# Reading a mixed surface: antibody edits against a DUF5666 domain

How does an antibody hold a surface that changes character every few residues? Our target, a DUF5666 domain-containing protein from Luteitalea, offers acidic side chains on its helices, a strand edge with a histidine, a lysine and greasy patches, and exposed backbone in its loops. Each asks for a different partner. All structures and outcomes here are computed, and none has been measured at the bench.

HC and LC mark the binder's heavy and light chains, and residues are numbered sequentially along each chain.

Target sequence: MRKFMLGVAAATLAFGTGLSAETKTVSGVLVDVTCNTKQGTEKATSEGHADCAASCAKKGSPLAVANDKGIYEVTGAWTENKNAKLIEFAGHKVEATGDVTEKDGKMIIAVSSIKMAH

Starting binder, our first working design: VH: QVQLQQPGAELVKPGASVKLSCKASGYTFTKSYIHWVKQRPGRGLEWIGRIRVSVDITKYNEKFKSKATLTVDKPSSTAYMQLSSLTSEDSAVYYCARMQISSYGYLPYWGQGTTLTVSS VL: QAVVTQESALTTSPGETVTLTCRSSTGAVTDDHFANWVQEKPDHLFTGLIGGTSNRVPGVPARFSGSLIGDKAALTITGAQTEDEAIYFCALFYDTVWVFGGGTKLTVL

Predicted complex (target, then binder):
Amino acid sequence: MRKFMLGVAAATLAFGTGLSAETKTVSGVLVDVTCNTKQGTEKATSEGHADCAASCAKKGSPLAVANDKGIYEVTGAWTENKNAKLIEFAGHKVEATGDVTEKDGKMIIAVSSIKMAH
Amino acid sequence: QVQLQQPGAELVKPGASVKLSCKASGYTFTKSYIHWVKQRPGRGLEWIGRIRVSVDITKYNEKFKSKATLTVDKPSSTAYMQLSSLTSEDSAVYYCARMQISSYGYLPYWGQGTTLTVSS
Amino acid sequence: QAVVTQESALTTSPGETVTLTCRSSTGAVTDDHFANWVQEKPDHLFTGLIGGTSNRVPGVPARFSGSLIGDKAALTITGAQTEDEAIYFCALFYDTVWVFGGGTKLTVL
Repeated sequence: MRKFMLGVAAATLAFGTGLSAETKTVSGVLVDVTCNTKQGTEKATSEGHADCAASCAKKGSPLAVANDKGIYEVTGAWTENKNAKLIEFAGHKVEATGDVTEKDGKMIIAVSSIKMAH
Repeated sequence: QVQLQQPGAELVKPGASVKLSCKASGYTFTKSYIHWVKQRPGRGLEWIGRIRVSVDITKYNEKFKSKATLTVDKPSSTAYMQLSSLTSEDSAVYYCARMQISSYGYLPYWGQGTTLTVSS
Repeated sequence: QAVVTQESALTTSPGETVTLTCRSSTGAVTDDHFANWVQEKPDHLFTGLIGGTSNRVPGVPARFSGSLIGDKAALTITGAQTEDEAIYFCALFYDTVWVFGGGTKLTVL
């Protein structure tokens, strides 16, 4: 019976470590989360909303990379000081690199780097 | 028709400051960046910086960070560049140029430039 | 700081194809550099031709095209005309800042 208990413990540890630290590059438009929720991704990513994204970012509102797969809420050091580093990207196509996780049914990216996308 | 109107010339004394203007027309001013560029004979073009009009957020070339200050007046659709502590090395032609928010990464429309002369 | 290098001068003839190049001191030019080409004609007349490597500004003649060739950005004029005699500047984007090249004087004989 000792072999059965070892197998269960190993399986538990494997599930706990493999899913929470996946570094990815996510492409999309950097939007205000509130605007995307209220108006949908198509409108929130449009040219007409780029100024709203920038204004909301300047006020410290949560930002996300939005694409056809959904939104990836931006977290981590880049959000400090009311999004000071992110404001210039607001409303633009970006490539964001960072650790992607799921929390409460939504995707989160802890951004380590971001650049303007072509 | 998009236009960026700049005064043709400015004459100033060393040590003074000057505020160069760039009046935009023919498009939505707040949906743009205004870039500023310096041209000296034989020196090519130098990017000074830009301002995102809607939010007044600036970025500068490090060389110009203590020299230039970029601002906008949204009601008059006018961008400004103030140059401080003027020396003869500031004598140049200064251009403003527009980048659209939707067309990030290119500068199709330029002002005619302001010739700044810094002279005793 | 990055340095952007262009040919100082090139000579072509009407109807010929000429290619101007734009090199980065930091390595290969990519689409992330958003290469721009602007034309300066006499009396400080600047006109944007190409942005984002290959995107022609509306109204710019189709003979102007932008591309990446090897490690450089390139402006190609297919069927050069006498009015194309000008100075051509490239600009490259480096993480929120722009750097211009020294410009290429194109002569069309």

## 1. HC position 52

What happens if a long, charged side chain gives way to a broad aromatic one? The edit is HC Arg52→Trp, in the second heavy-chain loop (CDR-H2). The arginine's side chain hydrogen-bonds to the target's backbone at Ile87 and Ala90.

The edit comes out far behind in the prediction, and the working design stays. The model finds no dependable placement for Trp52. Perhaps the bulky, uncharged ring cannot replace arginine's polar reach.

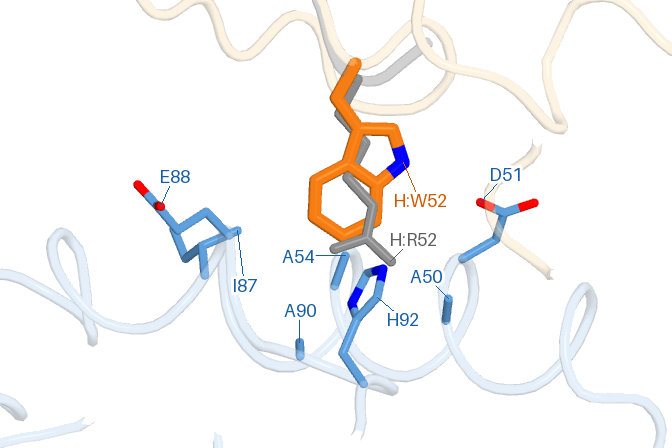
HC Arg52→Trp near target Asp51, Ile87 and Ala90, with the old side chain gray, the new one orange and the target's residues blue. Each close-up shows one of several predicted models, with close polar atoms joined by dashes; the text counts only contacts that most of the models share.

## 2. HC position 102

Can a loop do without one small hydroxyl? The edit is HC Ser102→Gly in CDR-H3. Ser102 hydrogen-bonds to the target's Glu47 and rests against it.

In the prediction this falls far behind, so the serine stays. Gly102 has no reliable modelled position. Glycine has no side chain with which to meet Glu47, which may be part of the cost.

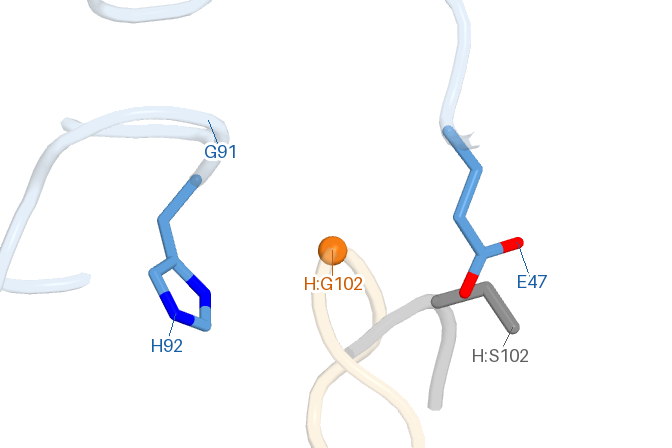
HC Ser102→Gly near target Glu47, Gly91 and His92.

## 3. HC position 52 with LC positions 32 and 34

What if three contact residues turn greasy, or stay greasy, together? The edits are HC Arg52→Val, LC Asp32→Leu and LC Phe34→Met. Arg52 bonds to backbone at Ile87 and Ala90. In CDR-L1, Asp32 forms a salt bridge with the target's Lys115, and Phe34 lies against Met116, Ala117 and His118.

The trio comes out far behind in the prediction, and none of it is kept. No replacement settles into a trustworthy pose. Losing two charged side chains at once may hurt, but this trial cannot divide the blame.

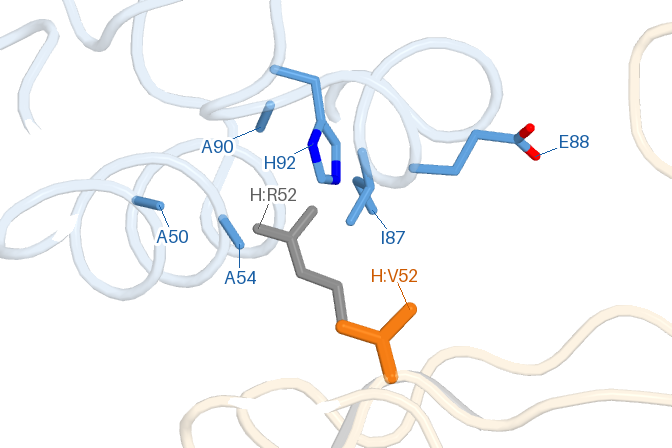
HC Arg52→Val laid onto the earlier design's pose, near target Ala54, Ile87 and Ala90.

## 4. HC position 53

Does one extra carbon matter where nothing is touched? The edit is HC Val53→Ile in CDR-H2, and Val53 has no steady contact with the target.

The two designs come out level in the prediction, and the working design keeps its valine. Ile53 makes no steady contact either, which fits so small a change between two greasy side chains.

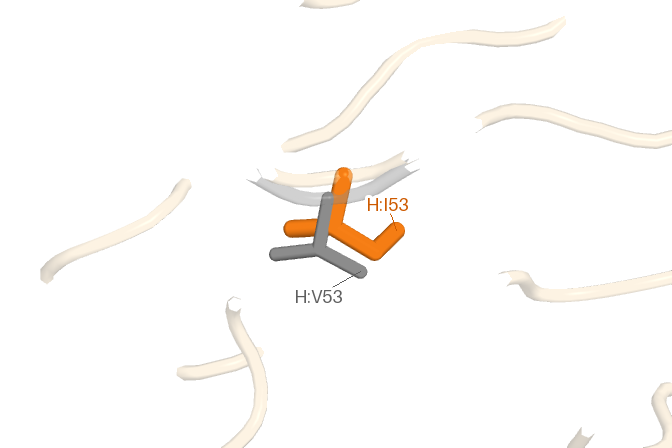
HC Val53→Ile, with no target residue close enough to be drawn.

## 5. LC position 34

Will a smaller, more polar ring serve in place of phenylalanine? The edit is LC Phe34→His in CDR-L1. Phe34 covers the target's Met116, Ala117 and His118.

Histidine comes out far behind in the prediction, and Phe34 stays. The model gives His34 no dependable pose. A likely reason is that histidine is less greasy than phenylalanine, and so a poorer cover for Met116 and Ala117.

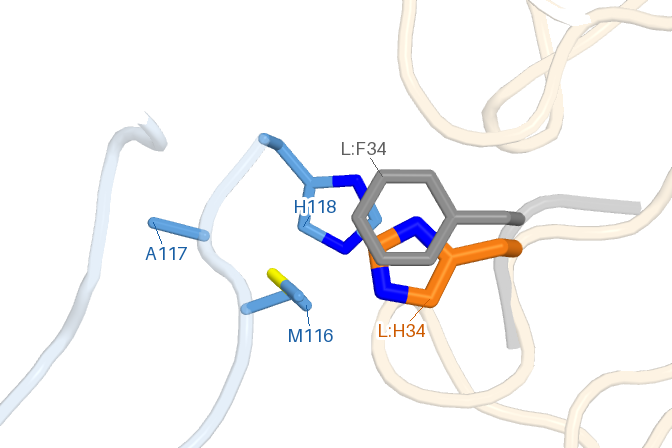
LC Phe34→His near target Met116, Ala117 and His118.

## 6. HC position 55

What does the same extra carbon do at a residue that is in contact? The edit is HC Val55→Ile in CDR-H2. Val55 touches the target's Ala54 and Lys58, and its own backbone hydrogen-bonds to Lys58.

Again the prediction puts the two about level, and valine remains. Ile55 keeps Ala54 and the backbone bond but loses its side-chain contact with Lys58, while Arg52 drops its bond at Ile87. The two side chains are alike in character, which may be why so little changes overall.

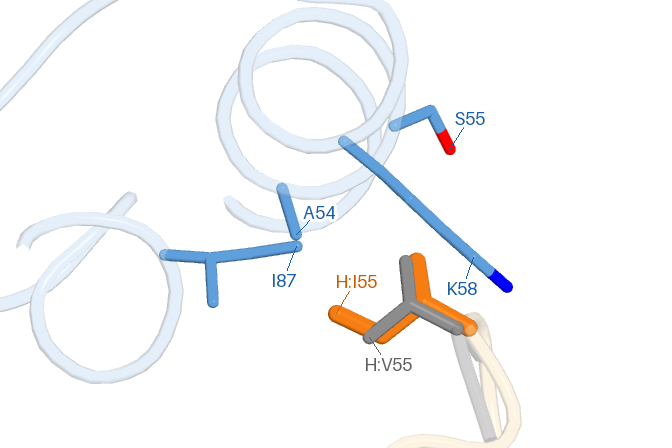
HC Val55→Ile near target Ala54, Ser55, Lys58 and Ile87.

## 7. HC position 106

Can an edit matter at a residue that does not reach the target? The edit is HC Tyr106→Glu, in CDR-H3, where Tyr106 has no steady target contact.

This one comes out ahead in the prediction, and Glu106 joins the working design. Glu106 touches nothing steadily either, but its surroundings shift. HC Lys31 now meets Asp51, and the backbone of HC Gly105 bonds to Glu47. Ser102 lets go of Glu47, Tyr104 leaves Met116, and LC Asp32 sits near the like-charged Glu95. These mixed changes do not explain the gain.

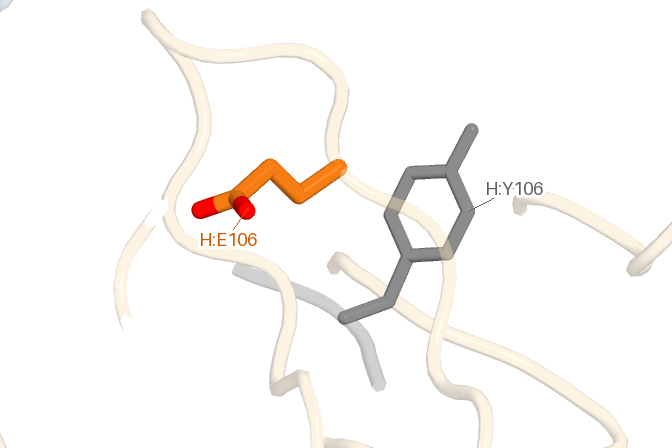
HC Tyr106→Glu, with the old binder laid onto the new pose and no target residue close enough to be drawn.

## 8. HC position 102, with Glu106 in place

Now that Ser102 has no steady target contact, is it free to go? The edit is once more HC Ser102→Gly.

It comes out far behind in the prediction, and Ser102 stays. Gly102 only grazes Gly91 and His92. HC Lys59 gains a salt bridge with Glu88, but Gly105 loses its backbone bond to Glu47 and LC Asp32 its contact with Ala117. As the serine had no steady contact to lose, the drop is not explained by its own contacts.

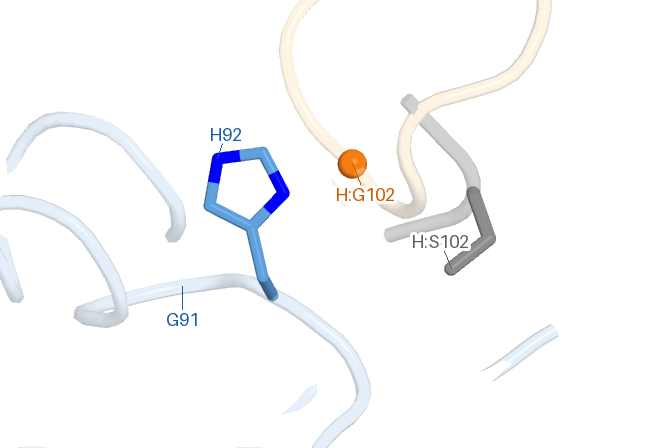
HC Ser102→Gly, with the old binder laid onto the new pose, near target Gly91 and His92.

## 9. HC positions 53 and 57 with LC position 97

What can a tyrosine add where an isoleucine already touches the target? The edits are HC Val53→Ile, HC Ile57→Tyr and LC Val97→Leu. In CDR-H2, Ile57 leans on the target's Ile87; Val53 and, in CDR-L3, Val97 have no steady contact.

Together they come out ahead in the prediction, and all three are carried forward. Tyr57 keeps Ile87, adds Glu88, and bonds through its side chain to the backbone of Ala84. Ile53 and Leu97 still touch nothing steadily, while Ser102 is back against Glu47. Tyrosine's mix of ring and hydroxyl plausibly suits this spot, though the trial itself does not separate the edits.

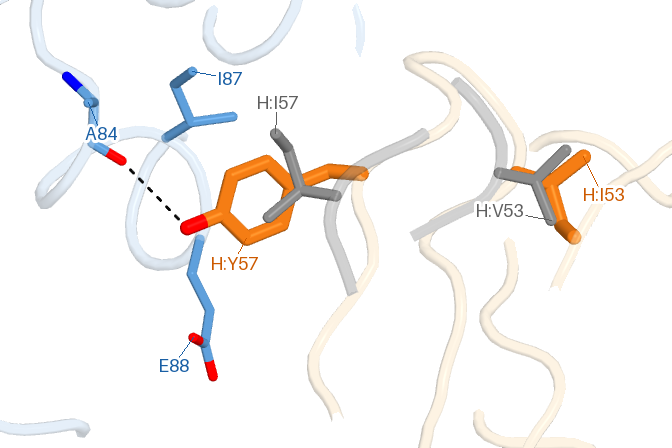
HC Ile57→Tyr and HC Val53→Ile near target Ala84, Ile87 and Glu88.

## 10. HC position 102, with Tyr57 in place

With Ser102 again bonded to Glu47 and resting on it, how does the exchange for glycine fare? The edit is HC Ser102→Gly.

It comes out behind in the prediction, and serine stays. Gly102 only skims Glu47, Gly91 and His92. HC Val55 regains Lys58, but HC Ile101 loses His92 and LC Asp32 its packing against Lys115. The missing hydroxyl may account for part of this.

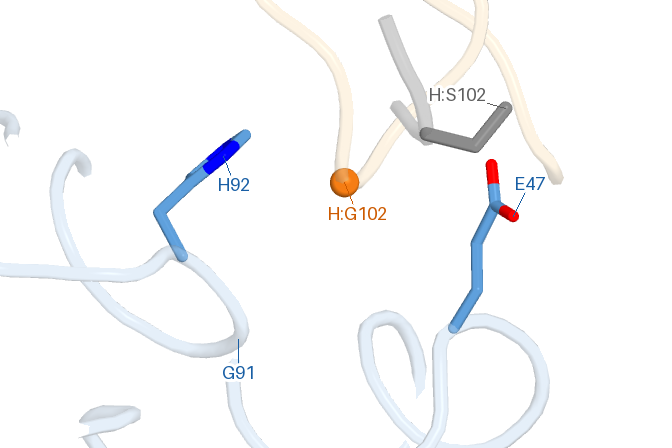
HC Ser102→Gly near target Glu47, Gly91 and His92.

## 11. HC position 107

What if a greasy residue away from the target becomes acidic? The edit is HC Leu107→Asp in CDR-H3, and Leu107 has no steady target contact.

The edit comes out ahead in the prediction, and Asp107 is carried forward. It makes no steady contact itself. Elsewhere, Arg52 reaches Ala54, Val55 reaches Lys58 and Ile101 reaches Met116, while Ser102 leaves Glu47 and Tyr104 leaves both His92 and Met116. With gains and losses side by side, the contacts leave the cause open.

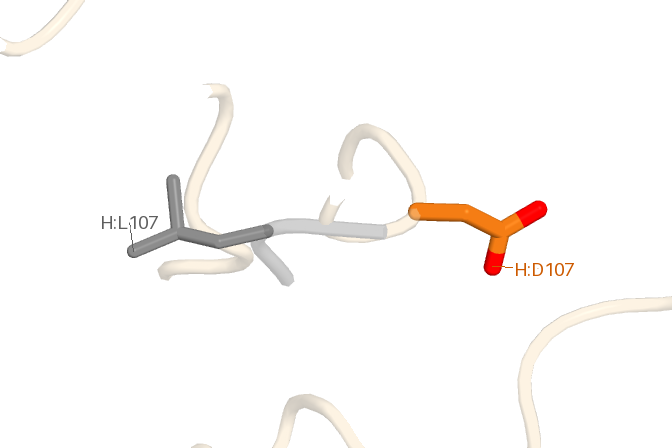
HC Leu107→Asp, with the old binder laid onto the new pose and no target residue close enough to be drawn.

## 12. HC position 57

How much rests on the tyrosine alone? The edit is HC Tyr57→Ile. Tyr57 touches Ile87 and Glu88 and bonds to the backbone of Ala84.

Isoleucine comes out far behind in the prediction, and Tyr57 stays. Ile57 merely brushes Ile87. HC Val55 picks up Ile87 but loses Ser55, and Ile101 loses Met116. Isoleucine has no hydroxyl to replace the lost hydrogen bond, a probable part of the cost.

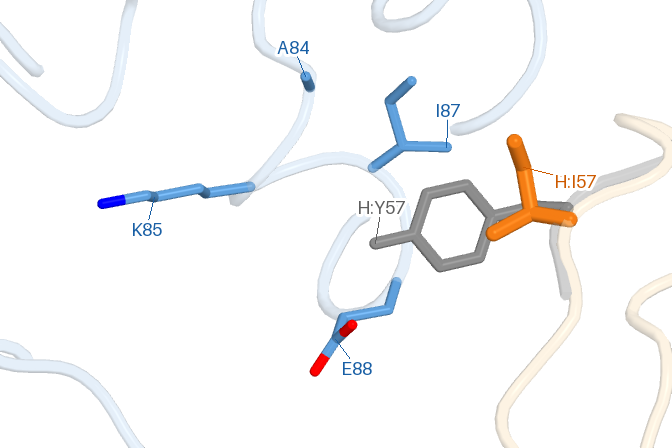
HC Tyr57→Ile near target Ala84, Lys85, Ile87 and Glu88.

## 13. LC position 32

Is the charge needed here, or will any small polar group do? The edit is LC Asp32→Ser in CDR-L1. Asp32 has a salt bridge with Lys115, a side-chain bond to the backbone of His118 and contact with Ala117, but also sits uneasily near the acidic Glu95.

Serine comes out far behind in the prediction, and Asp32 stays. Ser32 grazes Met116, Ala117 and His118, and Ile101 loses Met116. Serine is neutral, so it cannot keep the salt bridge, and that loss probably outweighs any relief near Glu95.

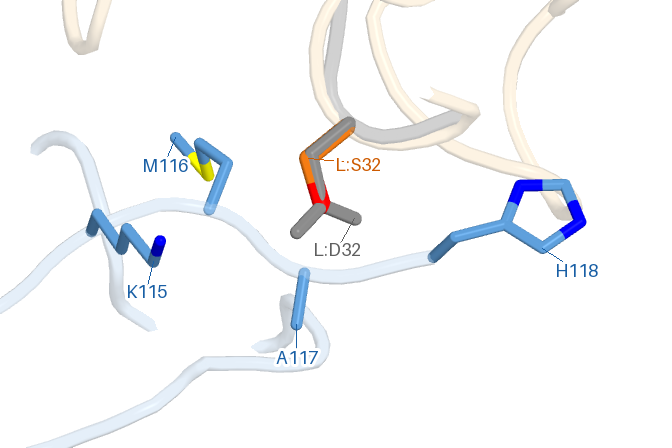
LC Asp32→Ser near target Lys115, Met116, Ala117 and His118.

## 14. HC position 102, with Asp107 in place

Does glycine's prospect change once Ser102 only grazes His92? The edit is HC Ser102→Gly.

It comes out ahead in the prediction, and Gly102 enters the working design. It has no steady contact, while LC Thr96 gains Phe89. Serine had little left to lose here, which may help, although that alone did not rescue glycine beside Glu106 earlier.

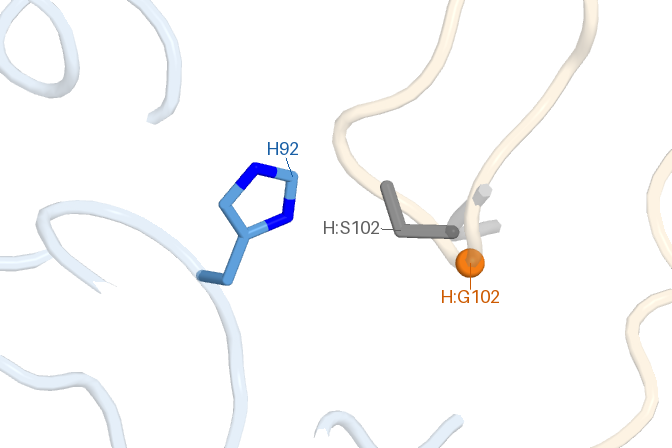
HC Ser102→Gly near target His92.

## What this target wants from a binder

The last working design is the best overall, and comes out far ahead of the start in the prediction. It carries HC Val53→Ile, Ile57→Tyr, Ser102→Gly, Tyr106→Glu and Leu107→Asp, with LC Val97→Leu.

Final binder: VH: QVQLQQPGAELVKPGASVKLSCKASGYTFTKSYIHWVKQRPGRGLEWIGRIRISVDYTKYNEKFKSKATLTVDKPSSTAYMQLSSLTSEDSAVYYCARMQIGSYGEDPYWGQGTTLTVSS VL: QAVVTQESALTTSPGETVTLTCRSSTGAVTDDHFANWVQEKPDHLFTGLIGGTSNRVPGVPARFSGSLIGDKAALTITGAQTEDEAIYFCALFYDTLWVFGGGTKLTVL

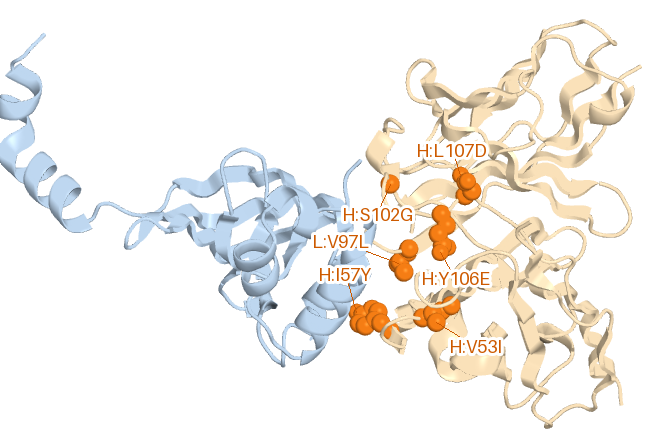
The whole final complex, with the target pale blue, the binder pale orange and the side chains that differ from the start as orange spheres.

The predictions favor matching each patch in kind. At HC 52, keep arginine: its modelled side chain bonds to backbone at Ala50, Ile87 and Ala90 and pairs with Asp51. Tryptophan fares badly there, as does valine, though valine was tried only in company. HC Arg50 and Lys59 also pair with Glu88 in the final model, but neither was tested by an edit.

At HC 57, tyrosine is favored over isoleucine beside Ile87 and Glu88. At LC 32, an acid suits Lys115, and neutral serine does not replace it. At LC 34, a large greasy ring suits Met116 and Ala117; histidine falls short, and methionine fell with its group. HC Tyr33 against His92 looks useful, but is untested.

Two cautions remain. HC 102 depends on its surroundings: glycine is favored only after the neighboring loop changes, so retest such a position rather than ruling it out. And acids at HC 106 and 107 are favored without touching the target, for reasons the contacts do not show. Avoid, then, trading away a charge or aromatic ring that has a clear partner, and do not expect much from adding one carbon at HC 53 or 55.